The target is a GNAT family acetyltransferase from Bacillaceae.

Target sequence: MNVEKWYKGDDLQEIIQMIRETICDDDCSPYSEKQREAWAAGFLDTQGLCERLKKSSTWVVRENGRVIGLGSLYKDVVDLLYVHKYSRRRGVASLLLHKLMEEAVQQRRCLLTTEASFPAVPFFESHGFAAVAEQTKVVRGISIKNVQMCKEWHNEDDPRVKNSIKN

Starting minibinder sequence: MSRSERAIRELAEILAEFRRAVERGASEEELTAIFKRGLRAVRRGKRLFKRLGAPPEEFEQLIVPFMEAWPKSRAQ

A model of the two together, with the target as the first chain:
Amino acid sequence: MNVEKWYKGDDLQEIIQMIRETICDDDCSPYSEKQREAWAAGFLDTQGLCERLKKSSTWVVRENGRVIGLGSLYKDVVDLLYVHKYSRRRGVASLLLHKLMEEAVQQRRCLLTTEASFPAVPFFESHGFAAVAEQTKVVRGISIKNVQMCKEWHNEDDPRVKNSIKN
Amino acid sequence: MSRSERAIRELAEILAEFRRAVERGASEEELTAIFKRGLRAVRRGKRLFKRLGAPPEEFEQLIVPFMEAWPKSRAQ
């Protein structure tokens, strides 16, 4: 199970399906079915998603030839981080986030932001992000709340990322 | 001026400074420095208002647009 660089258009339909299943197939989600459907509908714009991934440093995790996770970094923003529902307890999200943080350090960033769903907040907190504010997005007429989060470091002095990675 | 009023003013001024810098086409380094000052101001204000019992609505209503300004500046 390795993190692989994503290149233009590879596996795009598989990625869309994985994201939509991850958003919609969660019985324990604090979001309603209508909220999840509204959010997932934004990923049906295949060309738009492709351009979004191409603009970013985008990485995937595969198992048995299938994409089970996706992470993307756009400048200082952790833009996308999705792990298939059946793969979440296996450290896939941590592998992806560690890769994105390494990319941010390599690009000489000293700050990352993300907009995390409520279930993802503890995950990001365990990786050094802090919750800053709850916000409401209106998506296709549906109000959906998430959390603005931020992680900071000093470029010449970044001791915490390497400790978190453990090798 | 009270400590509460200073915290609110500080964040509002930093947000205005950030927006002006975006309009000027400021470097990513300058935008990052301004934004980090704002994050420190948010943290200081949150600690202050926790000690005082509850944050003023005016302060909390500044945090969301402040945090939104960062990803919006990155989208272009």
């Amino acid at each position: 199970m390795n993190v692989e660089k994503w290149y233009k258009g590879d596996d795009l339909q598989e990625i869309i399906q994985m994201i939509r299943e991850t958003i919609c197939d969660d019985d324990c989600s604090p979001y309603s079915e209508k909220q999840r459907e509204a959010w997932a509908a934004g990923f049906l714009d295949t060309q738009g998603l492709c351009e979004r991934l191409k603009k970013s440093s985008t990485w995937v995790v595969r198992e048995n030839g299938r994409v089970i996770g996706l992470g993307s970094l756009y400048k200082d923003v952790v833009d996308l981080l999705y792990v298939h529902k059946y793969s979440r307890r296996r450290g896939v999200a941590s592998l992806l986030l560690h890769k994105l943080m390494e990319e941010a350090v390599q690009q000489r960033r000293c700050l990352l932001t993300t907009e995390a769903s409520f279930p993802a907040v503890p995950f990001f907190e365990s990786h050094g992000f802090a919750a800053v504010a709850e916000q409401t997005k209106v998506v296709r007429g549906i109000s959906i709340k998430n959390v603005q989060m931020c992680k900071e470091w000093h470029n010449e002095d970044d001791p915490r990322v390497k400790n978190s990675i453990k090798n | 001026m009270s400590r509460s009023e200073r915290a609110i003013r500080e964040l509002a001024e930093i947000l205005a400074e950030f927006r002006r810098a975006v309009e000027r086409g400021a470097s990513e380094e300058e935008l990052t420095a301004i934004f980090k000052r704002g994050l420190r101001a948010v943290r200081r204000g949150k600690r202050l208002f926790k000690r005082l019992g509850a944050p003023p609505e005016e302060f909390e209503q500044l945090i969301v647009p402040f945090m939104e300004a960062w990803p919006k500046s990155r989208a272009q």

Every structure and binding effect described here is a computed prediction, and none has been measured.

## Mutant 1: E28Q/E68M

Binder E28 forms a salt bridge with target R109, while E68 only grazes target Q135 and Q148. What happens when E28Q/E68M removes both negative charges?

Result: Predicted binding is weaker, and the starting design remains the parent. Q28 holds R109 by a hydrogen bond, M68 makes little contact, and binder V64 gains contact with target Q135. Losing the salt bridge is a plausible cost, though either replacement could contribute.

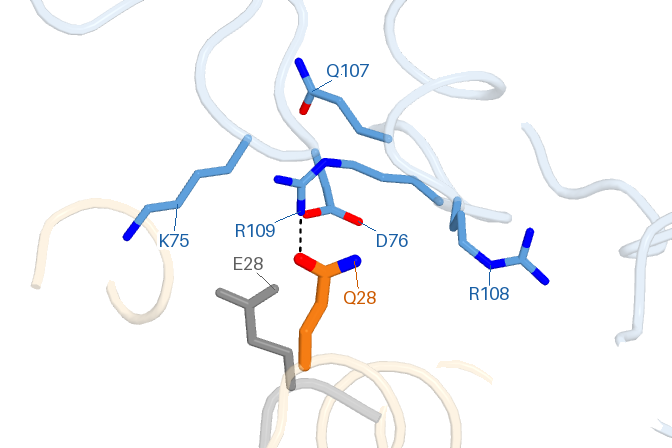
E28Q near target K75, D76 and R109, with the old side chain gray, the new one orange and target residues blue. In every panel, a dashed line is a polar contact in that particular model; the discussion ignores those that don't recur across predictions.

## Mutant 2: M67N/W70K

On the binder's third helix, M67 rests against target V132 and Q148, and W70 covers target D76, L111 and T113. How does the more polar pair M67N/W70K compare?

Result: Predicted affinity falls sharply, so the parent stays. The mutant cannot be placed reliably on the target. Removing two large hydrophobic side chains probably costs too much buried surface.

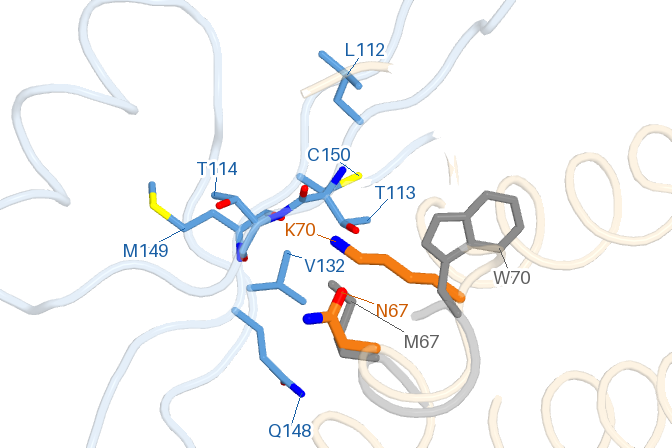
M67N/W70K overlaid on the parent's pose, near target T113, V132 and Q148.

## Mutant 3: F35I/E68D

F35, on the binder's second helix, lies against target L111, and E68 skims target Q135 and Q148. What does shrinking both with F35I/E68D do?

Result: The pair is predicted to be tolerated, with no clear gain, and is not kept. I35 only brushes L111, while D68 pairs with target K137 but approaches the negative E115. Binder L39 gains hydrophobic contacts as I63 and M67 lose some, so the changes may cancel.

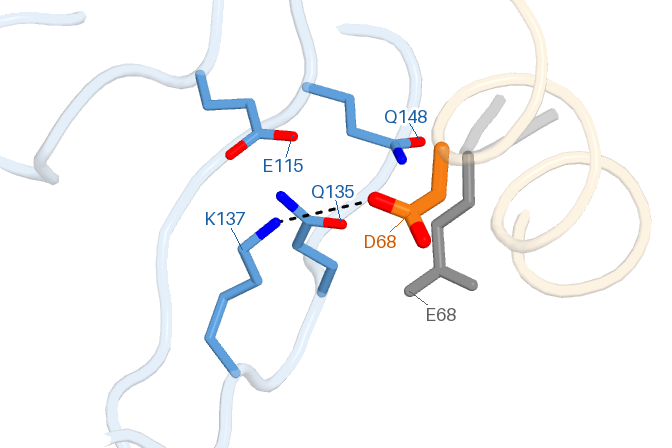
E68D beside target E115, Q135, K137 and Q148.

## Mutant 4: L39E/A75L

Binder L39 sits against target C150 and E152, and A75, in the binder's tail, lightly meets target K55 and Y74. What follows from L39E/A75L?

Result: This mutant is expected to be a much weaker binder and is dropped. Its bound position is uncertain. A likely cause is the carboxylate introduced beside target E152, where it would be repelled and partly stripped of water.

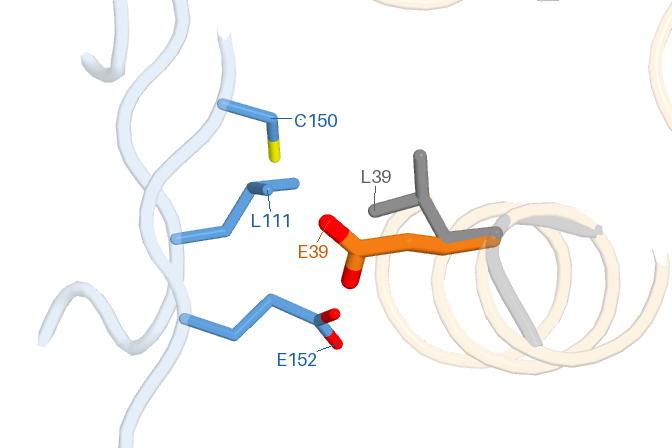
L39E overlaid on the parent's pose, near target L111, C150 and E152.

## Mutant 5: I63N/Q76R

Binder I63 contacts target A133, while the terminal Q76 hardly reaches target K75. How does I63N/Q76R fare?

Result: Predicted affinity is about the same, and the parent is retained. N63 makes only faint contact, R76 finds no lasting partner, and binder K46 settles against target V132. The isoleucine contact appears dispensable in this setting.

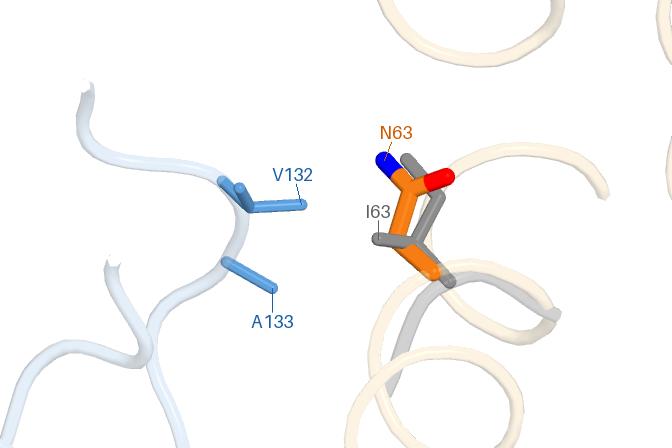
I63N beside target V132 and A133.

## Mutant 6: E28D/P65I

Binder E28 pairs with target R109, and P65, within the third helix, has no consistent target contact. What is the effect of E28D/P65I?

Result: The change is computed to be favorable, and this mutant becomes the parent. D28 keeps the salt bridge and I65 stays off the target, so the contacts do not explain the gain. Removing proline may steady the helix, or the shorter acid may give up less freedom on pairing.

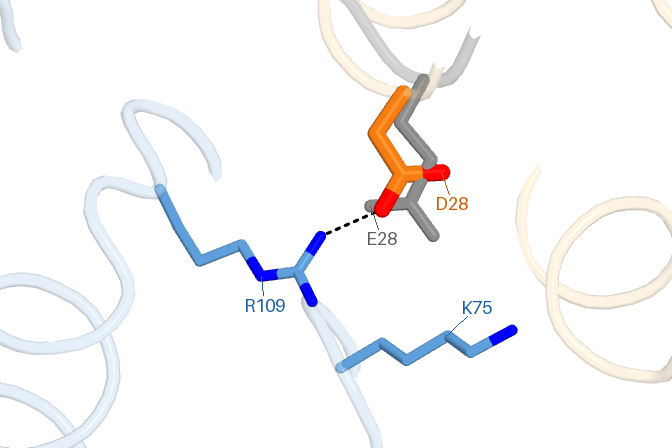
E28D beside target K75 and R109.

## Mutant 7: V64L/A75V

The backbone of binder V64 hydrogen-bonds to target Q148, and A75 grazes target Y74. What comes of enlarging both with V64L/A75V?

Result: Predicted binding is far weaker, and neither replacement is kept. L64 meets target Q135 and V75 meets target Y74, but the bond to Q148 disappears and binder R74 no longer lies against Y74. Leucine may hold the helix too far out for that backbone bond.

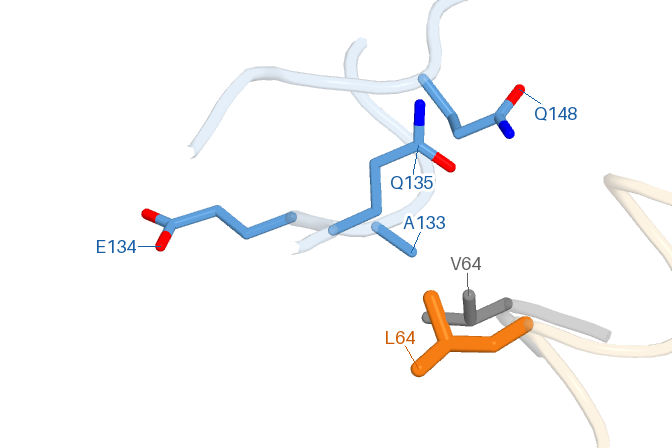
V64L among target A133, E134, Q135 and Q148.

## Mutant 8: F35V/K46W

Binder F35 leans on target L111, and K46 donates a hydrogen bond to the backbone of target V132. How does F35V/K46W affect the complex?

Result: The pair is predicted to be severely damaging, leaving the parent in place. No dependable bound arrangement emerges. Tryptophan may be too bulky to reproduce lysine's bond, and valine may fall short of L111. The earlier tolerance of F35I casts some suspicion on K46W without isolating it.

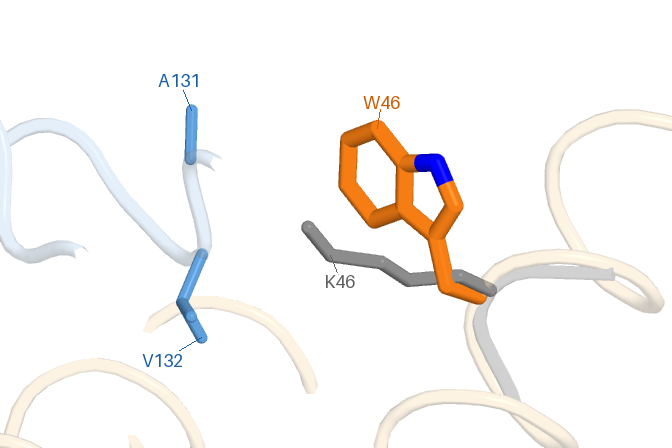
K46W overlaid on the parent's pose, beside target A131 and V132.

## Mutant 9: K36E/L39E

Binder K36 hydrogen-bonds to the target backbone at C110 and W153 and lies along E152, while L39 touches target C150 and E152. What if K36E/L39E makes both acidic?

Result: Predicted affinity drops steeply, and the mutant is set aside without a trustworthy model of its complex. Glutamate cannot donate lysine's hydrogen bonds, and both new charges would probably repel E152. This agrees with the earlier mutant containing L39E.

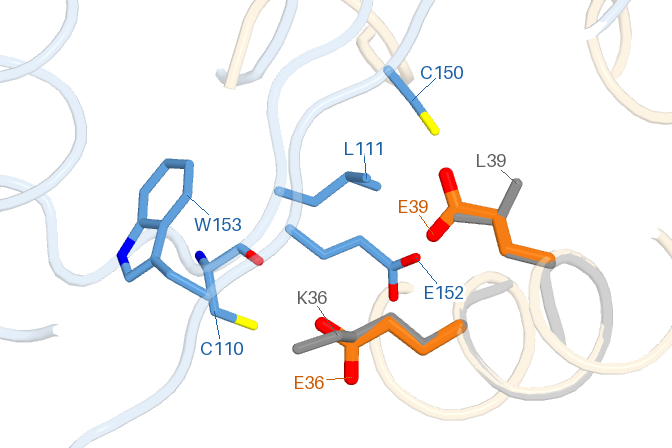
K36E/L39E overlaid on the parent's pose, near target C110, C150, E152 and W153.

## Mutant 10: E68Q/W70R

Binder E68 sits at the fringe of target Q135 and Q148, and W70 spans target D76, L111 and T113. Where does E68Q/W70R lead?

Result: Predicted binding is stronger, making this the new parent. Q68 hydrogen-bonds to Q135, while R70 forms a salt bridge with D76 and a hydrogen bond with T113. Binder D28 also pairs with target K75, and binder S73 reaches target Y74 and D79, although binder R74 loses contacts. The added polar interactions may outweigh the missing ring, but the credit cannot be divided between the replacements.

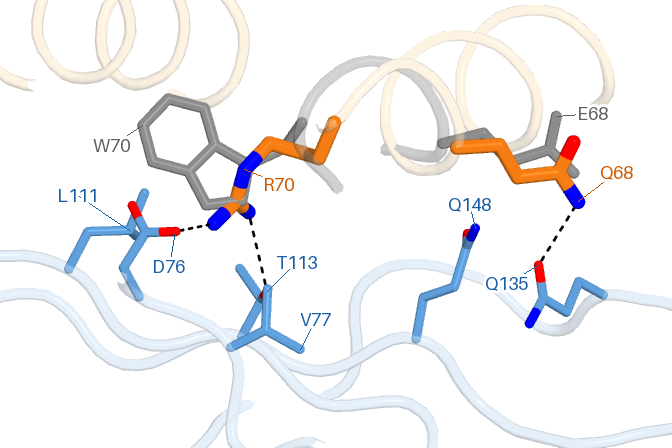
E68Q/W70R near target D76, L111, T113 and Q135.

## Mutant 11: R70W/P71R

Binder R70 now engages target D76 and T113, while its neighbor P71 scarcely meets target Y74. What happens with R70W/P71R, which restores tryptophan and moves arginine along by one position?

Result: Predicted affinity rises, and both replacements are carried forward. W70 covers target D76, L111 and T113 and hydrogen-bonds to T113. R71 lies against target V77 and forms salt bridges with D79 and E115, despite the nearby positive charge of target R52. Reaching this acidic pair while regaining the ring probably helps, as may removing another helical proline.

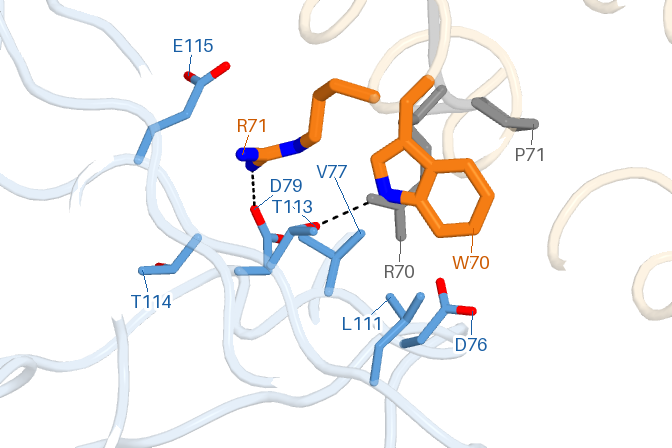
R70W/P71R near target D76, D79, L111, T113 and E115.

## Mutant 12: Q68R/R74Y

Binder Q68 hydrogen-bonds to target Q135. Binder R74 pairs with target D76 and touches V77, close to the like charge of target R109. How does Q68R/R74Y compare?

Result: The pair is computed to be unfavorable, so the parent stands. R68 keeps the Q135 bond and adds one to the backbone of target T136. The new tyrosine lies over target K75, D76 and V77, and its backbone bonds to the target's own Y74. Losing the D76 salt bridge, along with binder R71's contact with V77, may outweigh these additions.

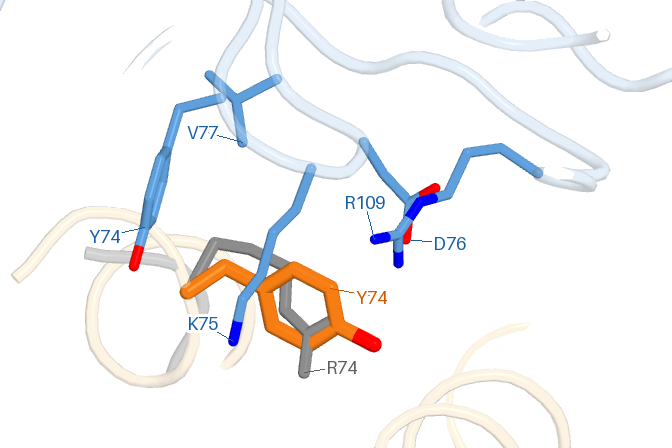
Binder R74Y beside target Y74, K75, D76, V77 and R109.

## Mutant 13: V64T/R74W

Binder V64 touches target Q135 and bonds through its backbone to Q148, while R74 pairs with target D76. What does V64T/R74W change?

Result: A far weaker binder is expected, and it is not kept. T64 preserves valine's contacts and adds a hydrogen bond to the backbone of target E134. W74 rests on target Y74 and K75, with no salt bridge to D76. That loss is again a suspect, and partly burying threonine's hydroxyl could add to the cost.

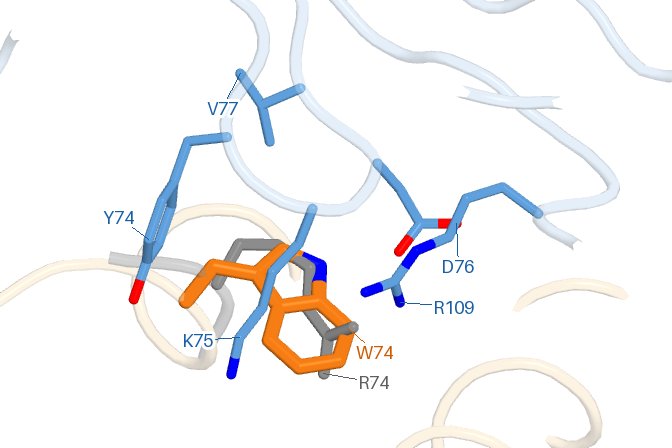
R74W beside target Y74, K75, D76 and V77.

## Mutant 14: L39M/V64W

Binder L39 lies along target E152, and V64 fits beside target Q135 and Q148. How does the interface respond to L39M/V64W?

Result: Predicted binding is much weaker, and the parent is unchanged. M39 contacts target V132 in place of E152. W64 still touches Q135 but loses the backbone bond to Q148, as leucine did. This suggests limited room at position 64, though M39 may share the blame.

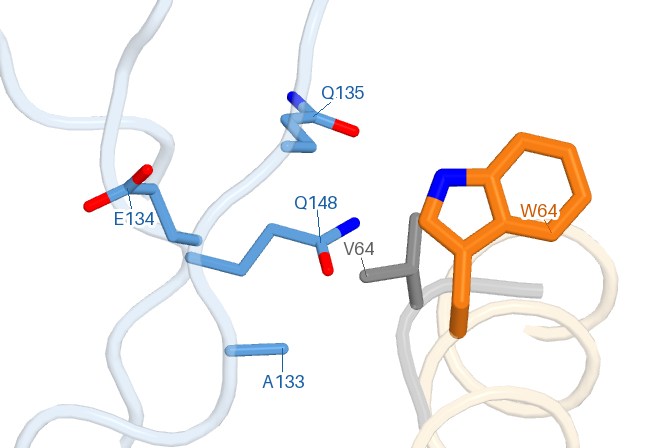
V64W among target A133, E134, Q135 and Q148.

## Mutant 15: F35Q/M67I

Binder F35 covers target L111 and T113, and M67 rests on target V132 and Q148. What is the outcome of F35Q/M67I?

Result: The combination is computed to be strongly unfavorable and is discarded. Q35 retains only L111, and I67 keeps methionine's partners, but the binder shifts and its I63 leaves target V132 and A133. A polar group at 35, a stiffer branched side chain at 67, or both may disturb how the helices sit.

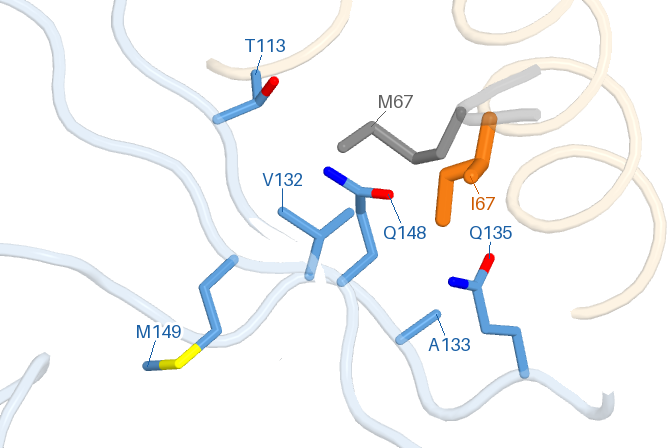
M67I near target T113, V132, A133 and Q148.

## Mutant 16: F35M/K36R

Binder F35 contacts target L111 and T113, and K36 now lies against target C110 and L111. What does F35M/K36R bring?

Result: Predicted affinity holds roughly level, and the parent stays. M35 keeps L111 but loses T113. R36 forms a salt bridge with target E152 and hydrogen-bonds to the target backbone at C110 and W153. These bonds may offset the smaller hydrophobic contact, or both replacements may be nearly neutral.

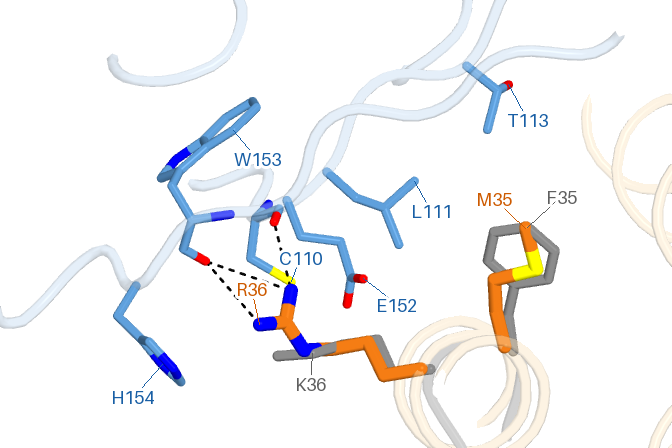
F35M/K36R near target C110, L111, T113, E152 and W153.

## Mutant 17: K36H/W70A

Binder K36 touches target C110 and L111, while W70 covers target D76, L111 and T113 and hydrogen-bonds to the last. How does K36H/W70A perform?

Result: It is predicted to be highly damaging and is not adopted. H36 touches L111 and hydrogen-bonds to target E152, but A70 makes no lasting contact, and binder V64 loses its hold on target Q135 and Q148. Emptying the tryptophan's space probably loosens the third helix, with an unknown contribution from histidine.

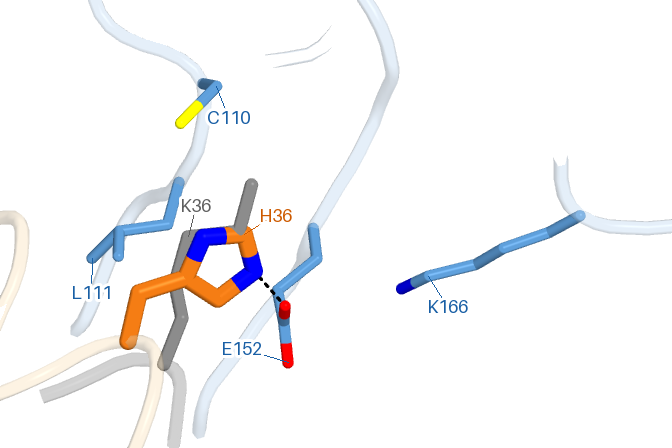
K36H near target C110, L111, E152 and K166.

## Mutant 18: K36A/V64A

Binder K36 meets target C110 and L111, and V64 engages target Q135 and Q148. What happens when K36A/V64A trims each to a methyl group?

Result: Predicted affinity falls a long way, and the parent is retained. Both alanines make only glancing contact, the backbone bond to Q148 is gone, and binder Q68 loses its bond to Q135. The side chains seem too small to fill their sites.

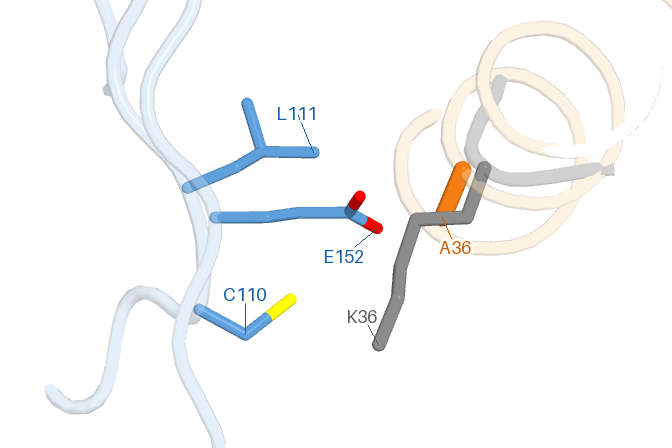
K36A beside target C110, L111 and E152.

## The final design

Mutant 11 is the best design overall and is predicted to bind far more strongly than the starting design. Its net replacements are E28D/P65I/E68Q/P71R, with tryptophan restored at position 70, and its interface is modelled with confidence.

Final sequence: MSRSERAIRELAEILAEFRRAVERGASDEELTAIFKRGLRAVRRGKRLFKRLGAPPEEFEQLIVIFMQAWRKSRAQ

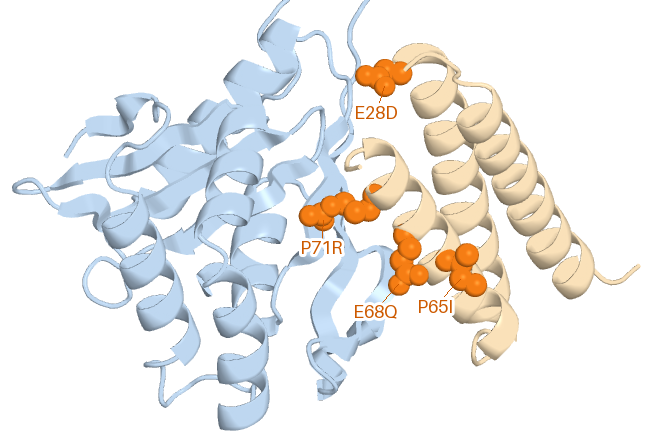
The whole final complex, with the target pale blue, the binder pale orange and the side chains that differ from the start as orange spheres.

## What this target wants

The predictions favor hydrophobic side chains over the target's strands: binder F35 and W70 on target L111 and T113, and binder M67 on target V132 and Q148. Isoleucine and methionine appear acceptable at 35, and arginine can serve at 70 by bonding to target D76 and T113. Valine is favored at 64, where the binder's backbone bonds to target Q148. Every mutant with a larger, smaller or more polar residue there is predicted to bind far more weakly.

Around this center, the predictions favor complementary charges. Binder position 28 suits an acid facing target R109, while binder arginines at 43, 71 and 74 meet target E152, the D79 and E115 pair, and D76, respectively. Lysine or arginine suits binder position 36, lysine at 46 bonds to the backbone of target V132, and glutamine at 68 bonds to target Q135.

The predictions argue against acids at binder positions 36 and 39, aromatic rings at 46 and 74, alanine at 36 or 70, and prolines within the third helix. Because every mutant carries two replacements, these preferences for single positions remain inferences.